# Tuning a nanobody against chicken glutaredoxin-1

The target is glutaredoxin-1 from Gallus gallus: MVDSFVQSKLRDNKVTLFVKGSCPYCKNAIVLLKEFNFLPGCLEVVDITGMDDIQDYFQKTTGQRTVPRVFIGTKCIGGFSDLQKMEQQLPMMLRQIGALV

The starting nanobody, numbered sequentially rather than by an antibody scheme, is: EVQLVESGGGVVQPGRSLRLSCAASGFTGTDDTEHWVRQAPGKGLEWIGNIKSGGTTNYNPSLKSLVTISRDDSTNTLYLQMNSLRAEDTAIYYCAKEVFTISSNGQYEYNTYWGKGTLVTVSS

This is the structural model for those sequences.
């Protein structure tokens, strides 16, 4: 099921990106996040190219089907523009969830 | 096929030094970070430190004076030098590698790979 697939990728001390190949905003989100010192396994990129049912699920559950879909812990914070807006808060947020070294 | 293999563990007397190795094979990524992590009996994972693709190292502040991480790019081998070993350093030591790549299909991949671990026992 789509819900169980998506939930299986999430964890309280982790950042998860759902992306599609060749998406420039997805690349920008990855480049931004990988500059942090994540503990091993606390940043994951899930490629959903060709999985329209997952994008439909995101439309229903997060309000948008667009990629990237960015989860900090189990909470969707939006796409790349949302991530970029909170960039100055990211070090504290990521440390608080236990994702950083 | 990618693989990480730790070696150099064993029984060592307190106060002695030990160097662990982690041999990497099959990796084609251009942007990676390599970590050492340990797990003492009955405890959780403890991060020791990392080395980034540019050679920058970061260490757990509580271990910084006791350990040195280095890498030999010609052999794709990561090293952990440990000095003045104590009984509390007894643990399984793991290497981990985070690799960002863009595959031939244009897909973005960010993967974390783990070795099997090598046991270090510090005992009289």
């Amino acid at each position: 099921m789509v819900d169980s697939f998506v939930q299986s990728k999430l964890r309280d001390n982790k950042v998860t990106l759902f992306v599609k190949g060749s998406c420039p905003y997805c690349k920008n989100a990855i480049v931004l996040l990988k500059e942090f010192n994540f503990l091993p396994g606390c940043l994951e990129v899930v490629d959903i190219t060709g999985m329209d049912d997952i994008q439909d699920y995101f439309q229903k559950t997060t309000g948008q089907r667009t990629v990237p879909r960015v989860f900090i812990g189990t909470k969707c914070i939006g796409g790349f523009s949302d991530l970029q807006k909170m960039e100055q808060q990211l070090p504290m947020m990521l440390r608080q969830i236990g994702a950083l070294v | 096929e990618v693989q990480l293999v730790e070696s150099g563990g064993g029984v060592v007397q307190p106060g002695r030094s030990l160097r662990l190795s982690c041999a990497a094979s099959g990796f084609t990524g251009t942007d990676d970070t390599e970590h050492w992590v340990r797990q003492a009996p009955g405890k959780g994972l403890e991060w020791i430190g990392n080395i980034k693709s540019g050679g920058t190292t970061n260490y757990n502040p509580s271990l910084k004076s006791l350990v040195t991480i280095s890498r030999d790019d010609s052999t794709n081998t990561l090293y952990l030098q440990m000095n003045s070993l104590r009984a509390e350093d007894t643990a399984i030591y793991y290497c981990a590698k985070e690799v960002f790549t863009i595959s031939s299909n244009g897909q973005y991949e960010y993967n974390t790979y783990w070795g099997k671990g090598t046991l270090v026992t510090v005992s009289s």

Every structure and outcome here is a computer prediction, not a laboratory measurement.

## 1. D31N, N58H and G106S

What happens when each of the binder's three CDR loops takes one substitution? The mutant is predicted to bind worse than the starting design, which remains the reference. Binder Asn31 lacks the charge for Asp31's salt bridge to target Lys34, and Ser106 loses Gly106's backbone hydrogen bond to target Ser22. Binder position 58 only grazes target Asn37 either way. The two lost bonds are plausible causes, but their effects cannot be separated.

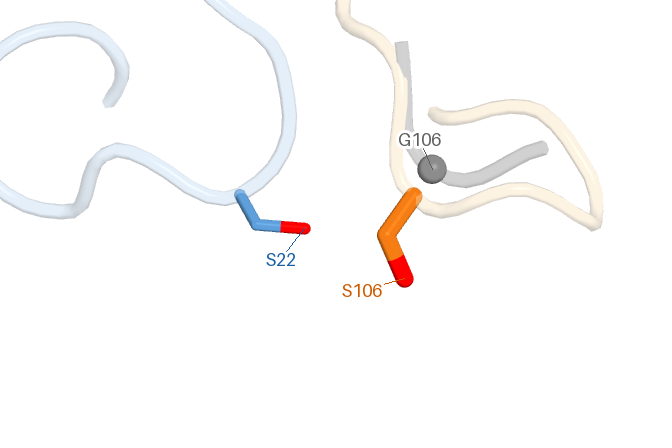
G106S near target Ser22, with the old side chain gray, the new one orange and the target blue. In every panel, a dashed line is a polar contact in that particular model; the text counts only contacts that most of the models share.

## 2. K52Q and G106A

How do glutamine in CDR2 and alanine in CDR3 fare together? The model makes binding less likely. The hydrogen bonds from binder Lys52 to target Asn37 and from binder Gly106 to target Ser22 disappear, and neighbouring CDR3 residues lose contact with target Cys23, Cys26 and Asp47. Glycine may allow a close backbone approach that even a methyl group disturbs.

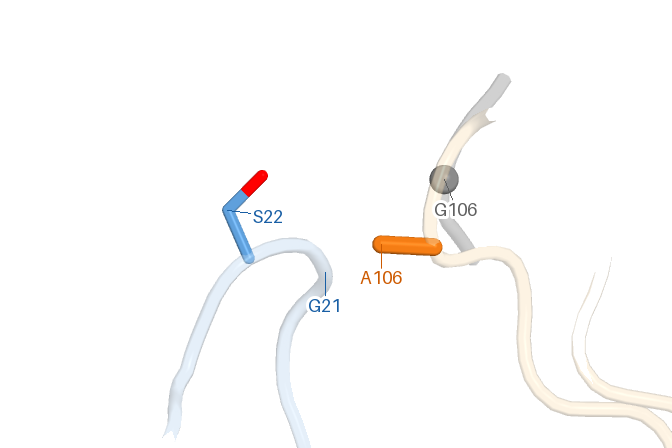
G106A beside target Gly21 and Ser22.

## 3. F100I, Y108R and Y110S

What follows from replacing three aromatic residues in CDR3? Predicted binding is far worse. In the reference, binder Phe100 lies against target Ile30 and Lys34, binder Tyr108 nestles by target Cys23, Cys26 and Ile30, and binder Tyr110 covers target Leu43 and Val45. The mutant cannot be placed reliably, which suggests that these largely nonpolar surfaces favor broad rings.

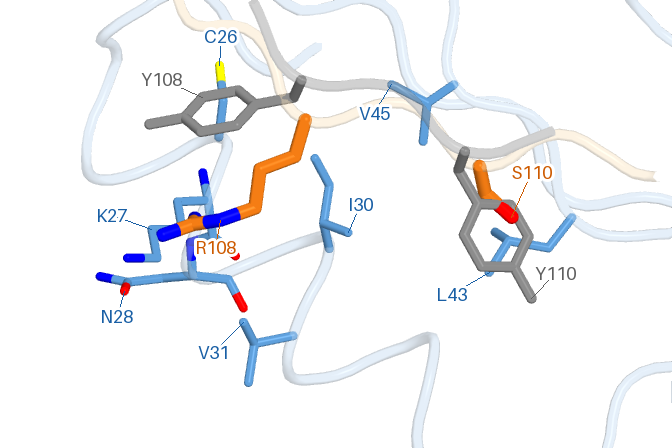
Y108R and Y110S laid onto the reference pose, near target Cys26, Ile30, Leu43 and Val45.

## 4. D31Y

What does a tyrosine do at position 31 of CDR1? Predicted binding is about the same, and the reference is kept. Binder Tyr31 makes no lasting contact, but its neighbour Asp32 takes over the salt bridge to target Lys34, perhaps offsetting the loss.

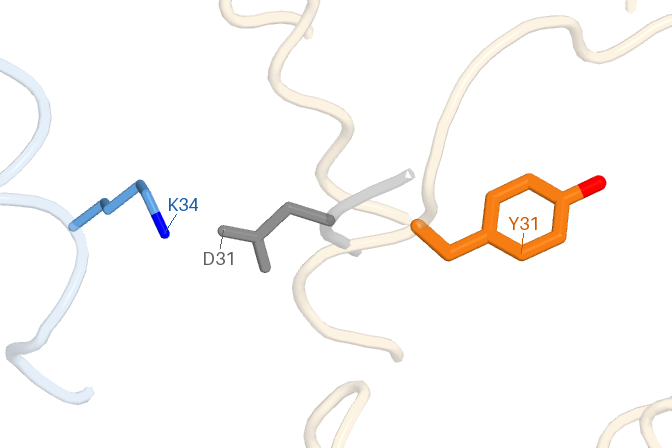
D31Y with target Lys34.

## 5. N50L, E98T and Y110F

How does the complex respond to less polar side chains at these CDR2 and CDR3 positions? The substitutions are predicted to destabilize it greatly. In the reference, binder Asn50 and Glu98 only brush the target loop from Asn37 to Gly41, while binder Tyr110 rests on target Leu43 and Val45. The mutant has no trustworthy pose, so contacts cannot identify the cause.

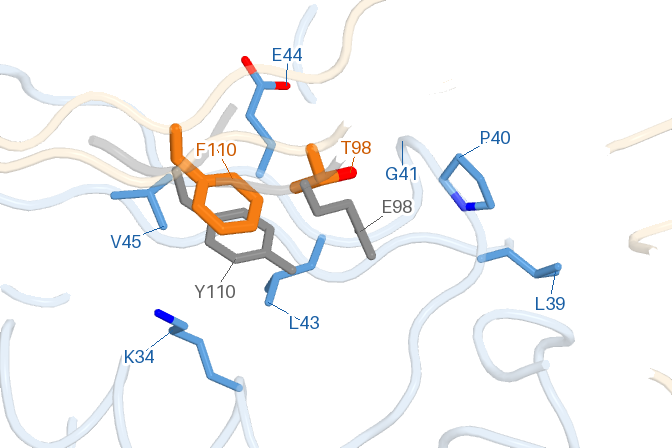
Y110F and E98T with target Lys34, Pro40, Leu43 and Val45.

## 6. Q107Y and E109N

What if both neighbours of binder Tyr108 change? This mutant is predicted to bind better and becomes the reference. Binder Tyr107 leans on target Ser22, whereas Gln107 lay against target Asp47, and binder Tyr110 now reaches target Ile30. This packing may outweigh the loss of binder Gly106's hydrogen bond and of Tyr108's contact with target Cys23. Binder position 109 has no steady contact in either form, but could act indirectly, so the credit belongs to the pair.

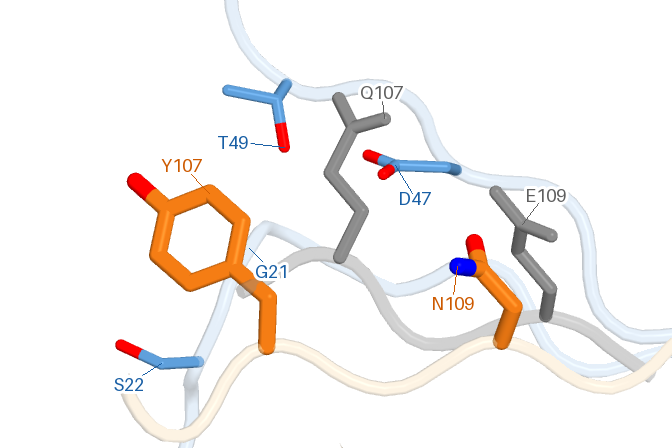
Q107Y and E109N with target Gly21, Ser22, Asp47 and Thr49.

## 7. D31Y

How does D31Y behave in the new reference? Here it is predicted to bind worse. Binder Asp32 again picks up target Lys34, but binder Tyr107 slides from target Ser22 to Asp47 and Thr49, and binder Tyr110 leaves target Ile30. A substitution tolerated in one background can be costly in another, here perhaps by shifting a different loop.

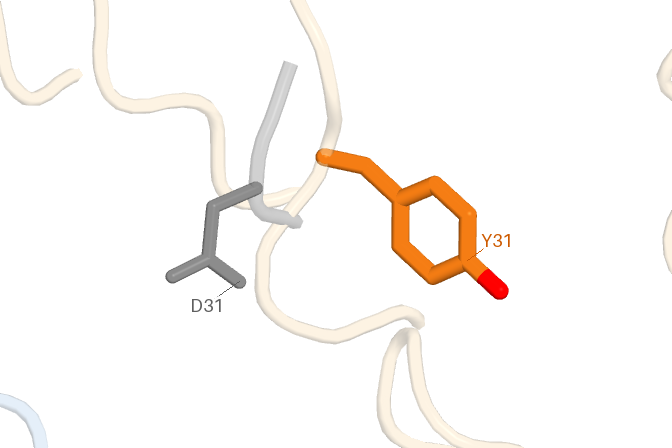
D31Y with the old binder laid onto the new pose, and no target residue near enough to draw.

## 8. F100N, G106V and Y110R

What comes of putting asparagine, valine and arginine into CDR3? By the model, the mutant is much less likely to bind, and its placement is uncertain. Binder Phe100 and Tyr110 had covered target Ile30, Val31, Leu43 and Val45. Polar replacements probably suit those hydrocarbon side chains poorly, although the branched valine could also strain the binder's loop.

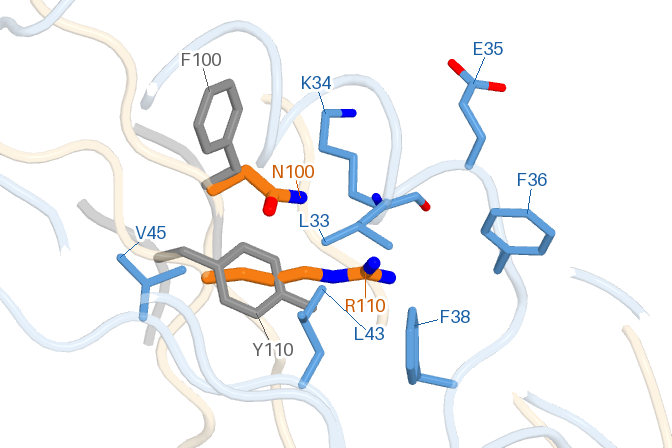
Y110R and F100N laid onto the reference pose, near target Lys34, Phe38, Leu43 and Val45.

## 9. Y108H and Y110R

How do histidine and arginine compare with these two CDR3 tyrosines? They are predicted to bind far worse, with no dependable pose. Binder Tyr108 had reached from target Val19 to Ile30 and hydrogen-bonded to the backbone of target Lys20. Histidine offers a smaller, more polar ring, and arginine brings charge toward target Leu43 and Val45. Either could be responsible.

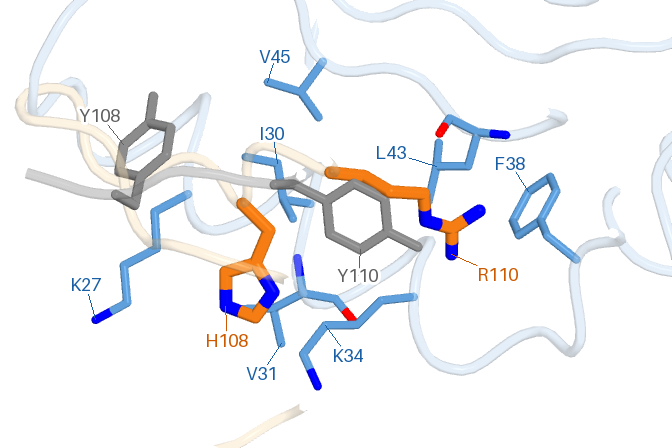
Y108H and Y110R laid onto the reference pose, near target Lys27, Ile30, Leu43 and Val45.

## 10. Y107F and Y110F

What is the effect of removing two hydroxyl groups while keeping the rings? It is predicted to destabilize the complex. Binder Phe107 moves from target Ser22 to Asp47 and Thr49. Binder Phe110 keeps target Leu43 and Val45 but trades Ile30 for Lys34. Binder Tyr108 gains a backbone hydrogen bond to target Asp47 while leaving Ser22. One or both hydroxyls may help position the loop.

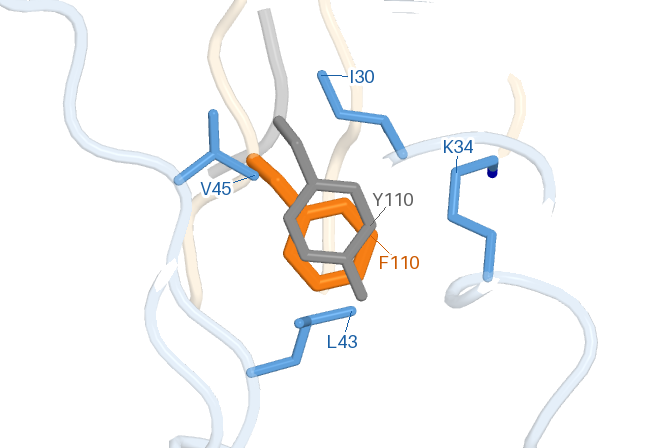
Y110F among target Ile30, Lys34, Leu43 and Val45.

## 11. F100L and S104G

How does CDR3 take to leucine at 100 and glycine at 104? Binding becomes far less likely, by the model. Binder Leu100 keeps target Lys34 but loses Ile30 and Val31. Binder Tyr107 and Tyr108 also come away from target Ser22, and binder Tyr110 from target Ile30. Since position 104 has no stable contact, the missing ring is the likelier cause, though glycine may loosen the loop too.

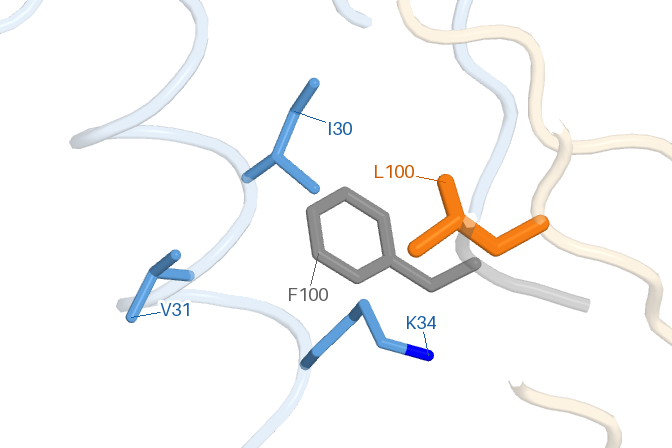
F100L beside target Ile30, Val31 and Lys34.

## 12. S103T

What does an extra methyl group at position 103 of CDR3 do? Predicted binding is essentially unchanged, and the reference stands. Neither serine nor threonine settles against the target, which fits that result.

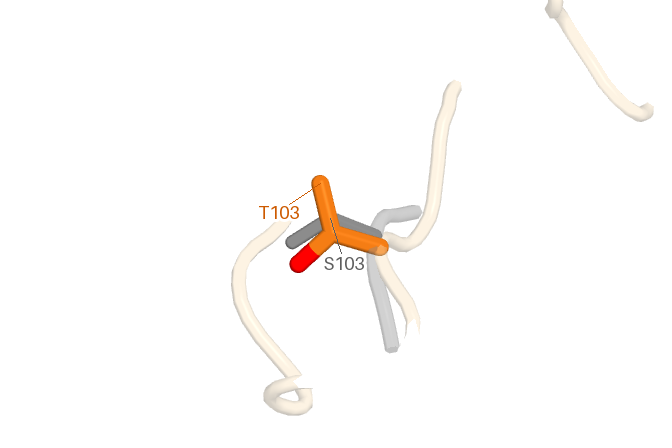
S103T, with no target residue close enough to draw.

## 13. E98D, Y107L and Y108W

What happens when three CDR3 side chains change size? The mutant is predicted to bind worse. Binder Trp108 retains target Lys27 and Ile30 but loses tyrosine's other contacts, suggesting that the double ring fits poorly. Binder Leu107 shifts to target Gly21 and Asp47, binder Tyr110 loses target Ile30, and binder Asp98 stays at the fringe. A new hydrogen bond from binder Thr112 to the backbone of target Gly41 apparently does not compensate.

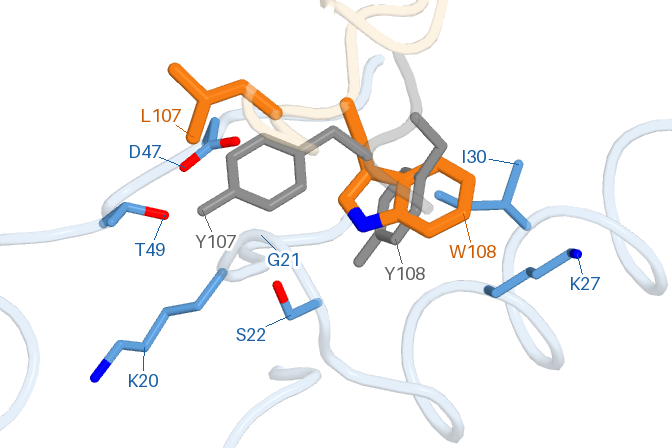
Y108W and Y107L with target Gly21, Ser22, Lys27, Ile30 and Asp47.

## 14. Y107T

How does threonine serve at position 107? It is predicted to destabilize the complex. Binder Thr107 sits against target Asp47 instead of Ser22, while binder Tyr108 loses target Ser22 and binder Tyr110 loses target Ile30. This single substitution suggests that Tyr107 helps seat the nearby rings.

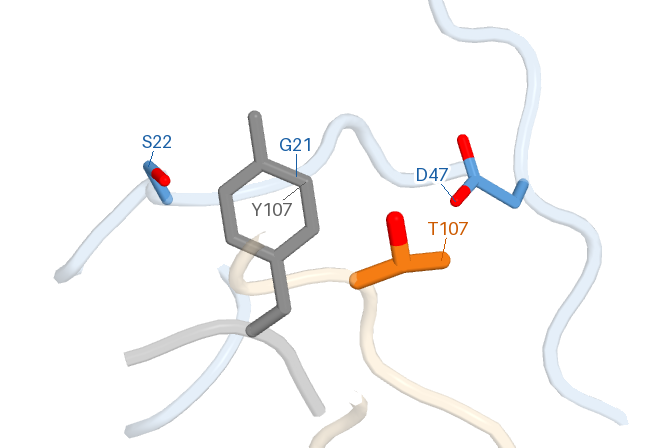
Y107T near target Gly21, Ser22 and Asp47.

## 15. K52R, G54D and S103T

What do two CDR2 substitutions do alongside S103T? The mutant is more likely to bind, by the model, and all three enter the reference. Binder Arg52 keeps lysine's hydrogen bond to target Asn37 and adds one to the backbone of target Lys34, as its forked head can donate in several directions. Binder Asp54 and Thr103 make no persistent contact, so arginine is the plausible contributor, though it is not tested alone.

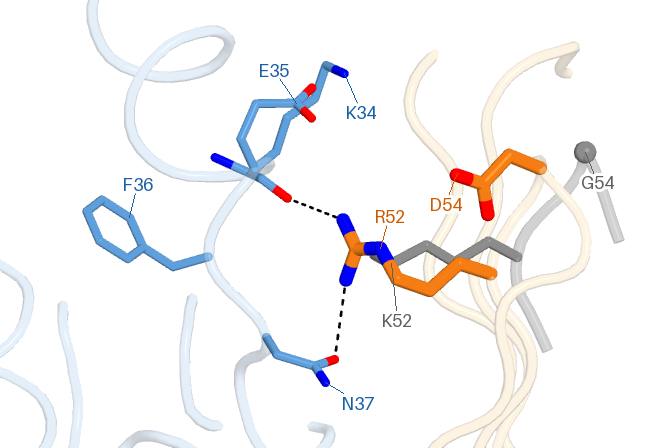
K52R and G54D with target Lys34, Glu35, Phe36 and Asn37.

## 16. Y108F

What if binder Tyr108 loses just its hydroxyl? The substitution is predicted to stabilize the complex and is kept. Tyrosine's hydrogen bonds to the backbone of target Lys20 and Cys23 give way to a backbone-to-backbone bond with target Gly21. The ring keeps its packing partners and now also presses against target Cys23, so it may sit more snugly without the hydroxyl.

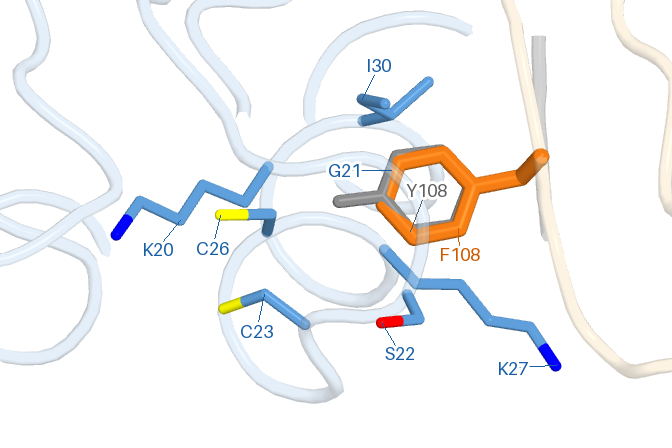
Y108F among target Lys20, Gly21, Ser22, Cys23, Cys26, Lys27 and Ile30.

## What this target wants

The best design carries K52R, G54D, S103T, Q107Y, Y108F and E109N, and is predicted to bind far better than the start, with a confidently modelled interface: EVQLVESGGGVVQPGRSLRLSCAASGFTGTDDTEHWVRQAPGKGLEWIGNIRSDGTTNYNPSLKSLVTISRDDSTNTLYLQMNSLRAEDTAIYYCAKEVFTITSNGYFNYNTYWGKGTLVTVSS

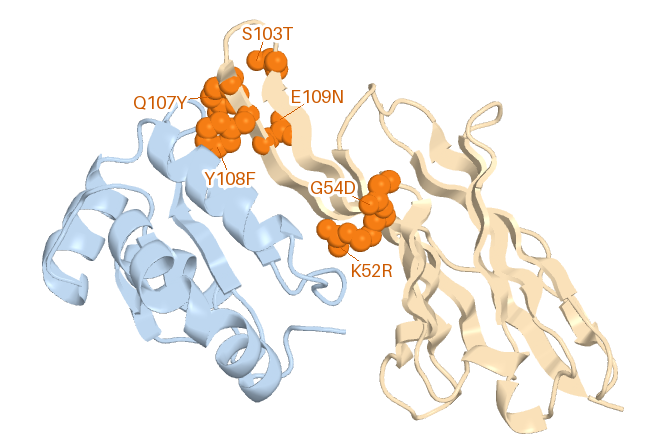
The final complex, with the target pale blue, the binder pale orange and the substituted side chains as orange spheres.

The predictions favor an aromatic CDR3. Binder Phe100 covers the target helix at Ile30, Val31 and Lys34, binder Phe108 fits beside target Cys23 and Cys26, and binder Tyr110 spans target Ile30, Leu43 and Val45. Tyrosine is preferred at binder position 107, where it ends up touching target Gly21 and hydrogen-bonding to target Asp47.

Around that core, they favor an acidic binder residue at 31 for target Lys34, although target Glu35 puts a like charge nearby, and hydrogen-bonding partners for target Asn37, supplied by binder Asn50 and Arg52. Binder His35, Ala96, Thr112 and Trp114 surround target Pro40, and binder Trp47 meets target Leu39 and Val101, but alternatives there are untested.

The predictions argue most strongly against replacing the rings at binder positions 100, 108 and 110 with smaller or more polar side chains, though that evidence comes from combined substitutions. Mutants carrying tryptophan at 108, phenylalanine at 110 or any tested replacement for Gly106 are also predicted to bind worse, with the same caveat.